Antibody Fv designs against a bacterial HNH domain-containing protein

The target is a bacterial protein containing an HNH domain, and the sequence used may be only one domain of it. The site is a largely helical surface rich in charged side chains.

Target sequence: MADARCELCEREVPRTTVHHLTPKSTARRKGLKIAGLPTAELCPPCHKQLHVLFPNDELAQRLDSIPALREEERVASFLRWLRKQPGSKGVRVRR

Starting Fv: VH: EVQLVQSGAEVKKPGASVKVSCKASGFTFTDYVIHWVRQRPGQGLEWIGWINPKSGYTMFDPKFQGKARITVDASISTAYLELSRLRSDDTAVYYCSRQRLDYWGQGTLVTVSS VL: AVVMTQTPLSLPVTLGQPASISCKSSQSLLLGNVHNILNWFQQRPGQSPKRLIYLADERLSGVPDRFSGSGSGTDFTLKISRVEAEDLGVYYCWQSLDWPLTFGQGTKLEIK

Structure prediction before any mutation:
Amino acid sequence: MADARCELCEREVPRTTVHHLTPKSTARRKGLKIAGLPTAELCPPCHKQLHVLFPNDELAQRLDSIPALREEERVASFLRWLRKQPGSKGVRVRR
Amino acid sequence: EVQLVQSGAEVKKPGASVKVSCKASGFTFTDYVIHWVRQRPGQGLEWIGWINPKSGYTMFDPKFQGKARITVDASISTAYLELSRLRSDDTAVYYCSRQRLDYWGQGTLVTVSS
Amino acid sequence: AVVMTQTPLSLPVTLGQPASISCKSSQSLLLGNVHNILNWFQQRPGQSPKRLIYLADERLSGVPDRFSGSGSGTDFTLKISRVEAEDLGVYYCWQSLDWPLTFGQGTKLEIK
């Protein structure tokens, strides 16, 4: 069954992946230490969808909190749909 | 309740600078960008730029680059817009707004006249 | 920058009658095959702008259902099915797909 909870969609899911709220590529360009960066635990559909919808620089510059991400209309629209899906179901993400 | 409260009206001469404040309450200030938008008399809306209060990053419309400066003081949940080298066509109401442009300050009239 | 063009700029109306406002963008606002990143504001006299519609056709909470948005790509429409006195003011379309954010010129809804 579910072993984790996604911090973006809040569904109970089999697993999550680590999302750096400042993406690793952006942190490397700025010379920031990756190990200390704020993170969120996201299910694979949520994690993939953020990178489909936004460039890494935009995520780092203006969408670097879970509340900001949830408020974005494109994210909110995706989350309304996703929350109707079972947490164990594979989901194809779209722009 | 989300609120953005701006400083009062300003009257300036051409060539001067002005600094408008925007004090936020009812939300975690560092979670959302703050936008600045102006509206010149009888005209539409112009986006100036935004600031991320957590990081200090800014983005501007190119026509305001070098003219506008956006800063924050996170300790008092306040964003600032500074405009330099004011001209008469900078006369406008200046608004701050939160990330989605859903929550607005009351506006600050800046009048530039000789 | 994406240019937003509204027509008409002034729209005289009779209360209780429908109103329709056109907005065209210089570039497609369709992201993927799913979302049109197009918004509508209402600005009543002396007030800050109020967001009515996002994603071209989604009403914000508290927006009356007499307001509806439609369109895709570069052509968008805001409709008011029956104009009420509190609907008078200026309406702006604007896009949030690309930076800088850009707005139409506004359409003033006023009594004939």

Numbering runs sequentially along each chain, without an antibody scheme. The heavy chain mainly faces target Q61 to E71, and the light chain mainly faces target E73, R74 and S77. All structures and binding effects here are computed, not measured. Each variant is built on and compared with the reference, the best design so far.

The first variant combines heavy-chain Y57E and Q99F. Y57 lies against target K30 and Q61, while Q99 rests on target A68 and hydrogen-bonds to its backbone. The pair is predicted to impair binding severely, and no reliable complex emerges. Losing the Y57 ring or the Q99 hydrogen bond could each be responsible.

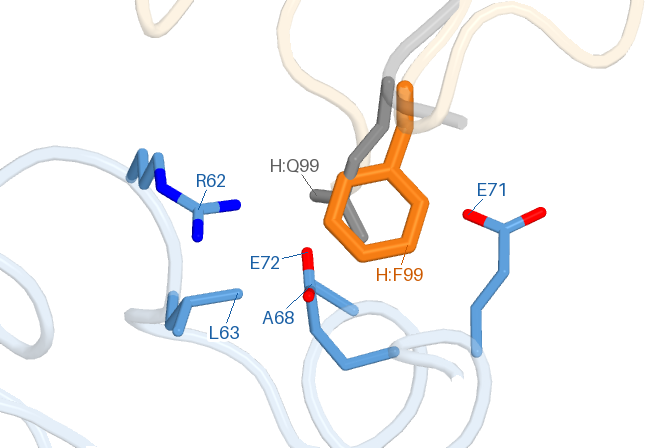
Heavy-chain Q99F overlaid on the reference pose, with the old side chain gray, the new one orange and target R62, L63, A68, E71 and E72 blue. Throughout, dashed lines are the polar contacts of just the one model drawn; a bond that most other predictions lack is treated as absent in the text.

Next come heavy-chain Y32F and R100N. Y32 sits against target P67, A68 and E71, and R100 forms a salt bridge with target E73 and a hydrogen bond to the E71 backbone. This variant is predicted to bind more tightly and becomes the reference. F32 keeps the same neighbors, suggesting that the hydroxyl is dispensable, and N100 keeps the backbone bond but gives up the salt bridge. The contacts do not explain the gain or show which change supplies it.

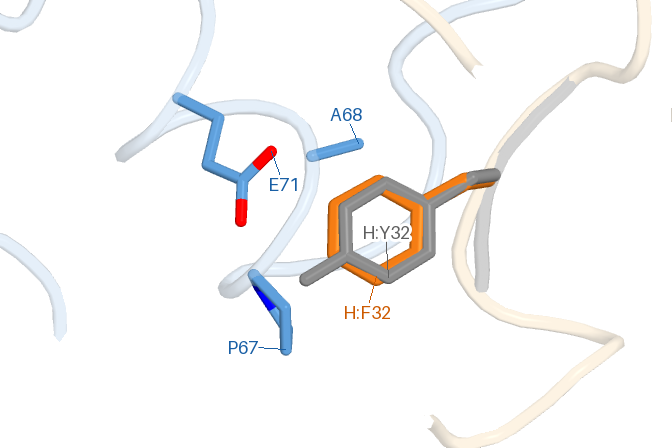
Heavy-chain Y32F with target P67, A68 and E71.

Heavy-chain R98Y is paired with light-chain I37L. R98 makes a salt bridge with target E71, and I37 touches target R74. Binding is predicted to be much weaker, with the Fv's placement uncertain. Removing the charge partner of E71 is a plausible cause, although leucine's different branching may also matter.

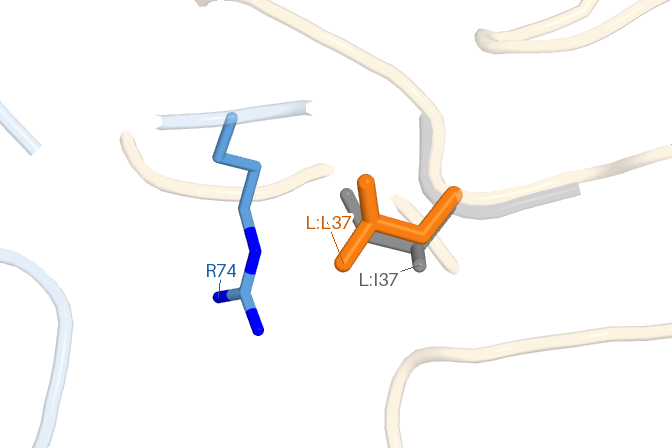
Light-chain I37L overlaid on the reference pose, with target R74.

Another variant carries heavy-chain N52H and light-chain N39Y. N52 hydrogen-bonds to target D64 and the Q61 backbone, whereas N39 has no consistent target contact. Together they are predicted to impair binding sharply, leaving no trustworthy model of the complex. A histidine ring may be unable to reproduce both bonds of the small amide, but the added tyrosine could share the blame.

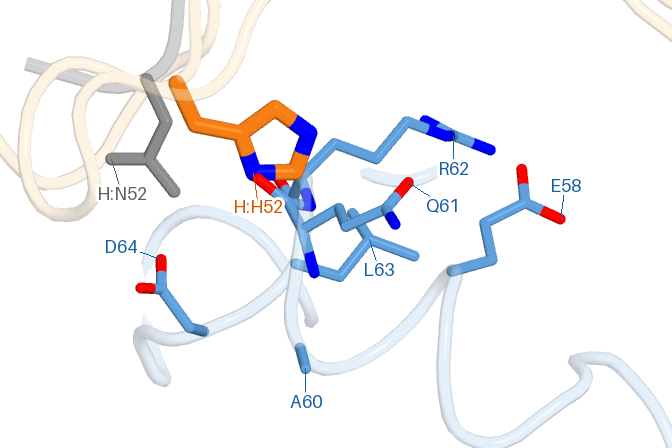
Heavy-chain N52H overlaid on the reference pose, with target E58 and A60 to D64.

Heavy-chain F32R changes only the ring that rests on target P67, A68 and E71. The variant is predicted to bind far more weakly and cannot be placed with confidence. Despite the nearby glutamate, this patch seems to need a flat ring against its proline and alanine, which tyrosine and phenylalanine both provide.

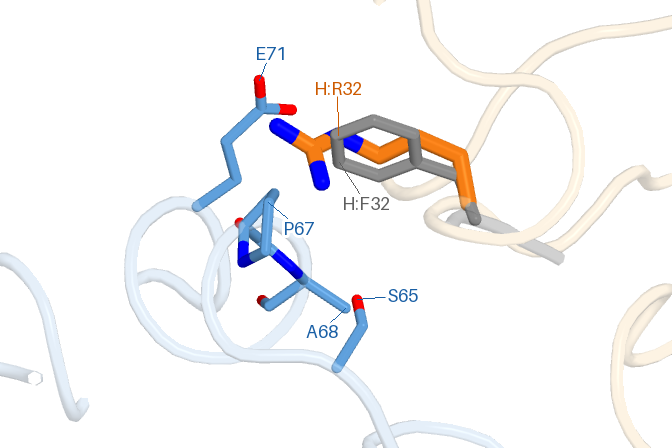
Heavy-chain F32R overlaid on the reference pose, with target S65, P67, A68 and E71.

Heavy-chain D31R is then combined with heavy-chain Y57E. D31 touches target S65 and P67 and bonds to S65 through its own backbone, while Y57 covers target Q61. A large loss of binding is predicted, again without a dependable structure. Y57E is common to two such results, which casts suspicion on it, though the charge reversal at heavy-chain 31 may contribute.

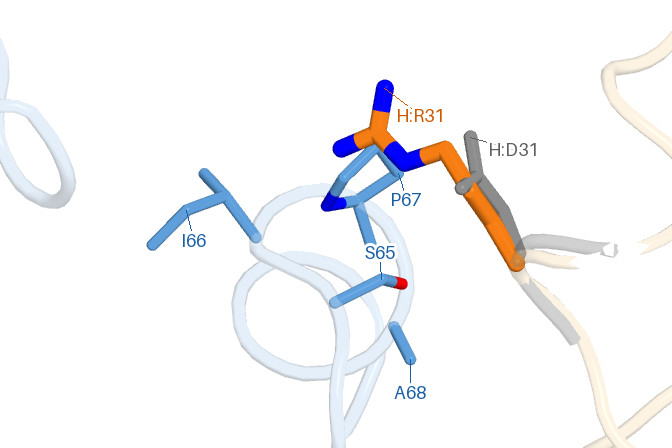
Heavy-chain D31R overlaid on the reference pose, with target S65 to A68.

Heavy-chain D31W and Q99Y alter the residues that meet target S65 and P67 and the backbone of target A68, respectively. This variant is predicted to bind more weakly. W31 retains the aspartate's contacts. Y99 leaves A68, hydrogen-bonds to target R62 and E72, and touches L63, E71 and E72. These new contacts may not make up for the lost backbone bond, but the tryptophan's effect cannot be separated.

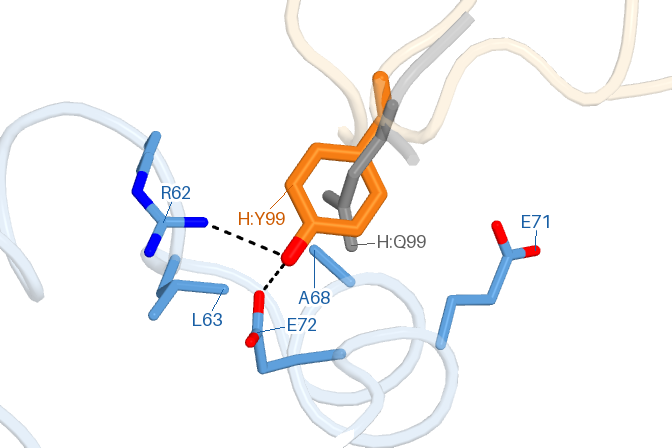
Heavy-chain Q99Y with target R62, L63, A68, E71 and E72.

Light-chain L31H replaces a leucine that leans on target R74. It is predicted to improve binding and is carried into the new reference. H31 still touches R74, now hydrogen-bonds to it, and also reaches target L53. The likely advantage is a ring that offers both packing surface and polar nitrogens. Elsewhere, light-chain H35 regains a bond to target S77, and heavy-chain D102 no longer sits close to the like-charged target E73.

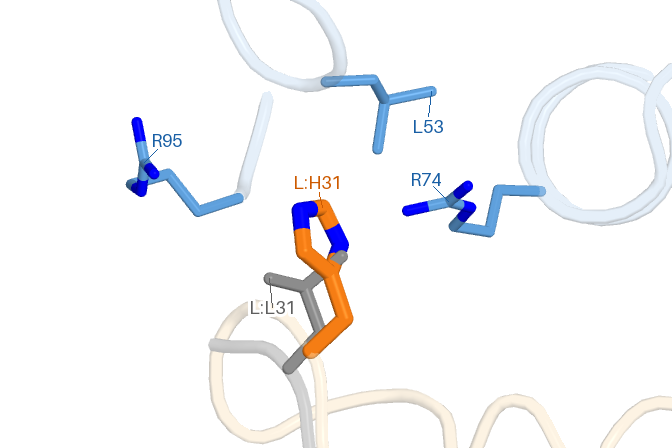
Light-chain L31H with target L53, R74 and R95.

Light-chain G32D adds an acid to a position that only grazes target R95. Predicted binding is essentially unchanged, so the reference stays. D32 just brushes target V52 and forms no salt bridge, while heavy-chain D102 is again near E73. The position is probably too peripheral to contribute much.

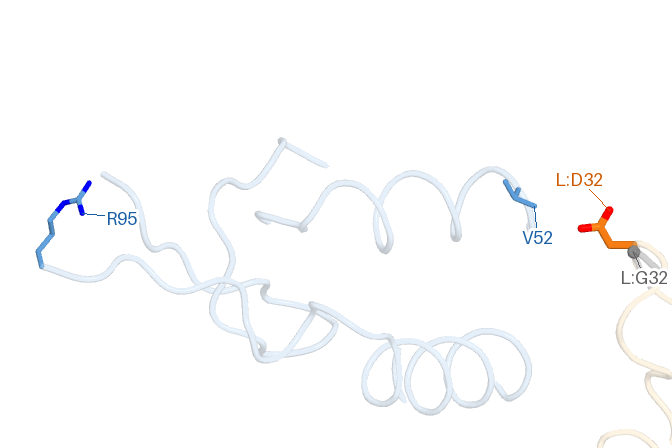
Light-chain G32D with target V52 and R95.

Light-chain N39Y is now tried alone, at a residue in marginal contact with target E73. The change is predicted to impair binding. Y39 touches and hydrogen-bonds to E73, but heavy-chain N100 trades its E71 backbone bond for bonds to target E72 and E73, and heavy-chain D102 approaches the like-charged E71. Light-chain H31 loses its packing against R74, and H35 its bond to S77. The bulky ring apparently gains a local contact by disturbing its neighbors.

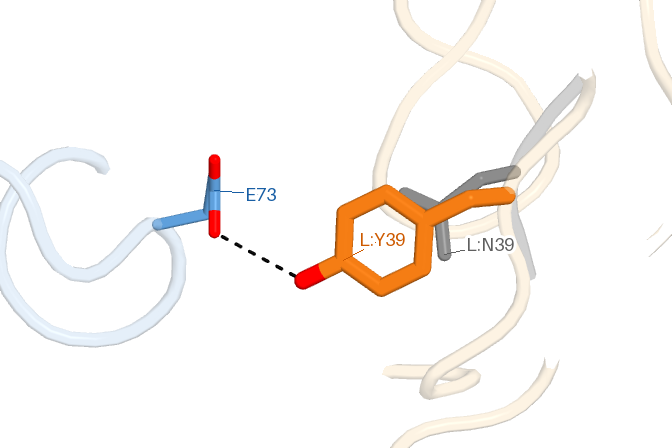
Light-chain N39Y with target E73.

Light-chain Y54M changes a framework residue lying against target E73. The variant is predicted to bind about as well as the reference and is not kept. M54 maintains the contact, and light-chain E58 gains a salt bridge with target R80. A flexible side chain of similar length seems able to stand in for the ring.

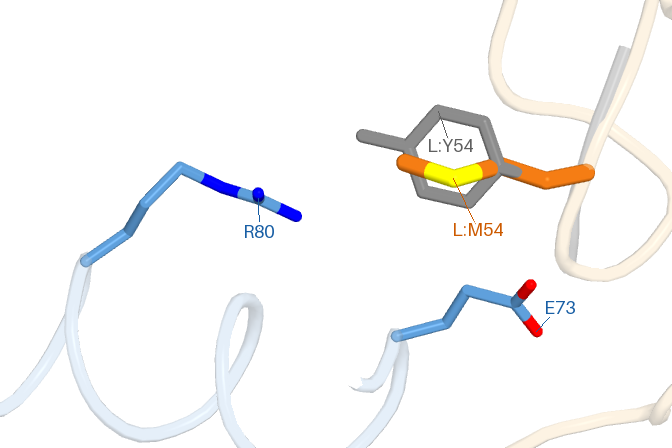
Light-chain Y54M with target E73 and R80.

Heavy-chain Y57L comes with light-chain H35P. In the reference, Y57 touches and hydrogen-bonds to target Q61, while H35 touches target R74 and bonds to S77. Weaker binding is predicted. L57 reaches Q61 without the bond, P35 has no stable contact, and light-chain H31 no longer lies against R74. New light-chain contacts appear, from V34 to target R74, Y54 to target R80 and W99 to target E58. They seem not to offset the losses, which either change could drive.

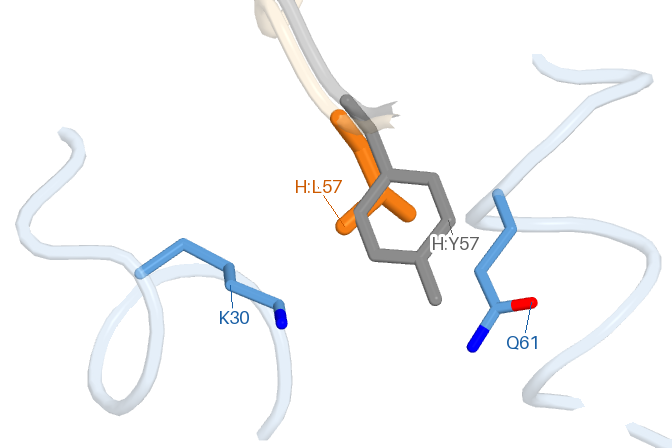
Heavy-chain Y57L with target K30 and Q61.

Heavy-chain R98G and light-chain Y54W change the salt-bridge partner of target E71 and a ring beside target E73. They are predicted to impair binding heavily, and the modelled arrangement is unreliable. Both variants lacking R98 fare this way, consistent with an important salt bridge, but each has a second change, and tryptophan may be too large here.

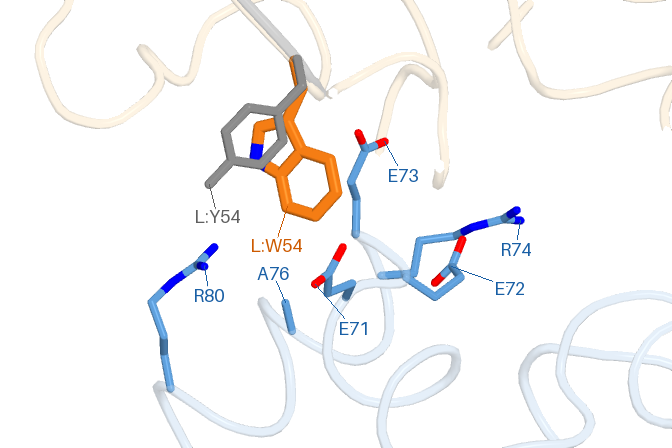
Light-chain Y54W overlaid on the reference pose, with target E71 to R74, A76 and R80.

Light-chain Y54V and L55R alter adjacent residues that both touch target E73. The result is predicted to bind far more weakly, with no well-defined complex. Valine may lack the reach of tyrosine or methionine, and arginine, though complementary to E73, may be repelled by target R74 and R80.

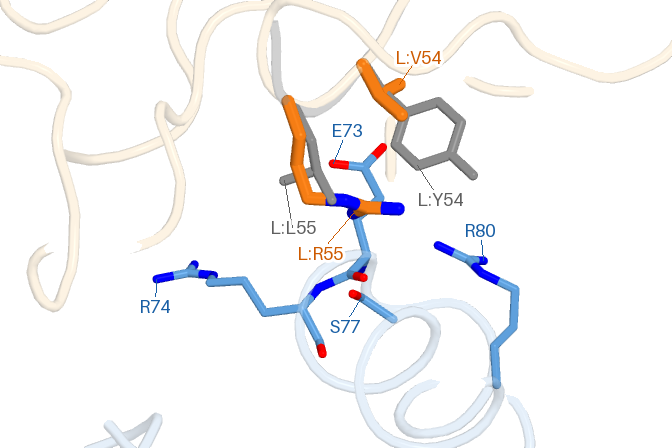
Light-chain Y54V and L55R overlaid on the reference pose, with target E73, R74, S77 and R80.

Heavy-chain D31M is joined by light-chain W99S. D31 meets target S65 and P67, and W99 lies against target R62. The pair is predicted to leave binding about the same and is not adopted. M31 preserves the old contacts, presumably because the S65 bond uses its backbone. S99 loses touch with the target, while heavy-chain K54 regains a salt bridge with target D64, so small effects may cancel.

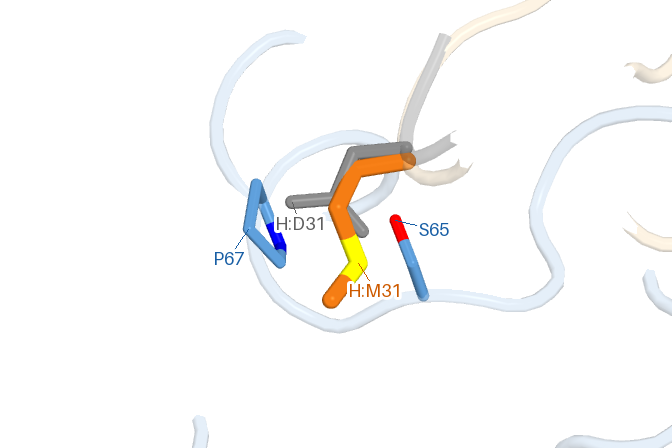
Heavy-chain D31M with target S65 and P67.

Light-chain W99Q, on its own, removes the same ring from target R62. No appreciable change in binding is predicted, and the reference stands. Like serine, glutamine makes no lasting contact. The tryptophan probably adds little, perhaps because heavy-chain V33 and W50 already cover R62.

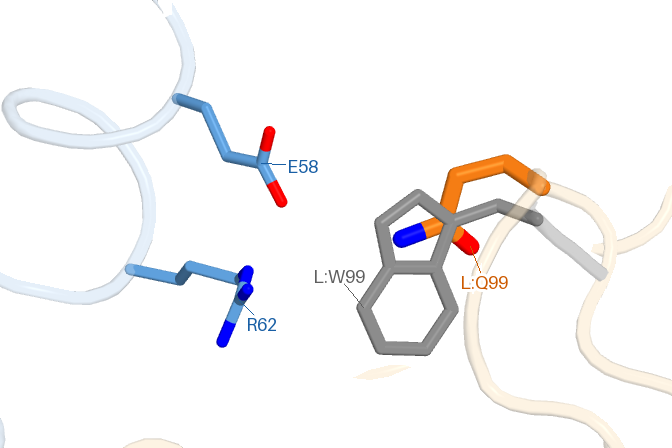
Light-chain W99Q with target E58 and R62.

The best design carries heavy-chain Y32F and R100N with light-chain L31H. Its interface is modelled with confidence, and it is predicted to bind much more tightly than the starting Fv.

Final Fv: VH: EVQLVQSGAEVKKPGASVKVSCKASGFTFTDFVIHWVRQRPGQGLEWIGWINPKSGYTMFDPKFQGKARITVDASISTAYLELSRLRSDDTAVYYCSRQNLDYWGQGTLVTVSS VL: AVVMTQTPLSLPVTLGQPASISCKSSQSLLHGNVHNILNWFQQRPGQSPKRLIYLADERLSGVPDRFSGSGSGTDFTLKISRVEAEDLGVYYCWQSLDWPLTFGQGTKLEIK

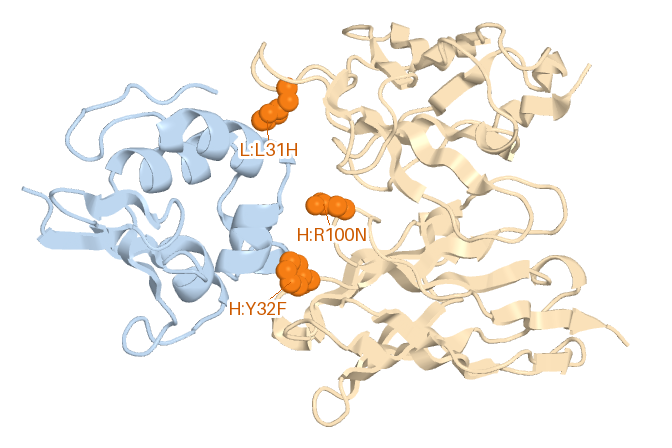
The final complex, with the target pale blue, the Fv pale orange and side chains that differ from the start as orange spheres.

On the heavy chain, the predictions favor an aromatic ring at 32 against target P67 and A68, and a neutral amide at 100, tested only alongside F32. They also favor keeping R98 opposite target E71, N52 and Y57 at the Q61 to D64 stretch, and Q99 at the A68 backbone, although the evidence for these comes from paired changes. On the light chain, they favor histidine at 31 against target R74 and L53, and keeping H35 at S77 and I37 at R74. Around target E73 they support the existing R51 salt bridge, a small residue at 39, tyrosine or methionine at 54, and leucine at 55. Light-chain 32 and 99 appear tolerant, and heavy-chain 31 seems to accept methionine.

The predictions argue against arginine at heavy-chain 32 and tyrosine at light-chain 39 and, less directly, against glutamate at heavy-chain 57 and aromatic rings at heavy-chain 99. Although the site is highly charged, no added charge improves predicted binding. It seems to reward side chains that fit closely and leave the surrounding hydrogen bonds intact.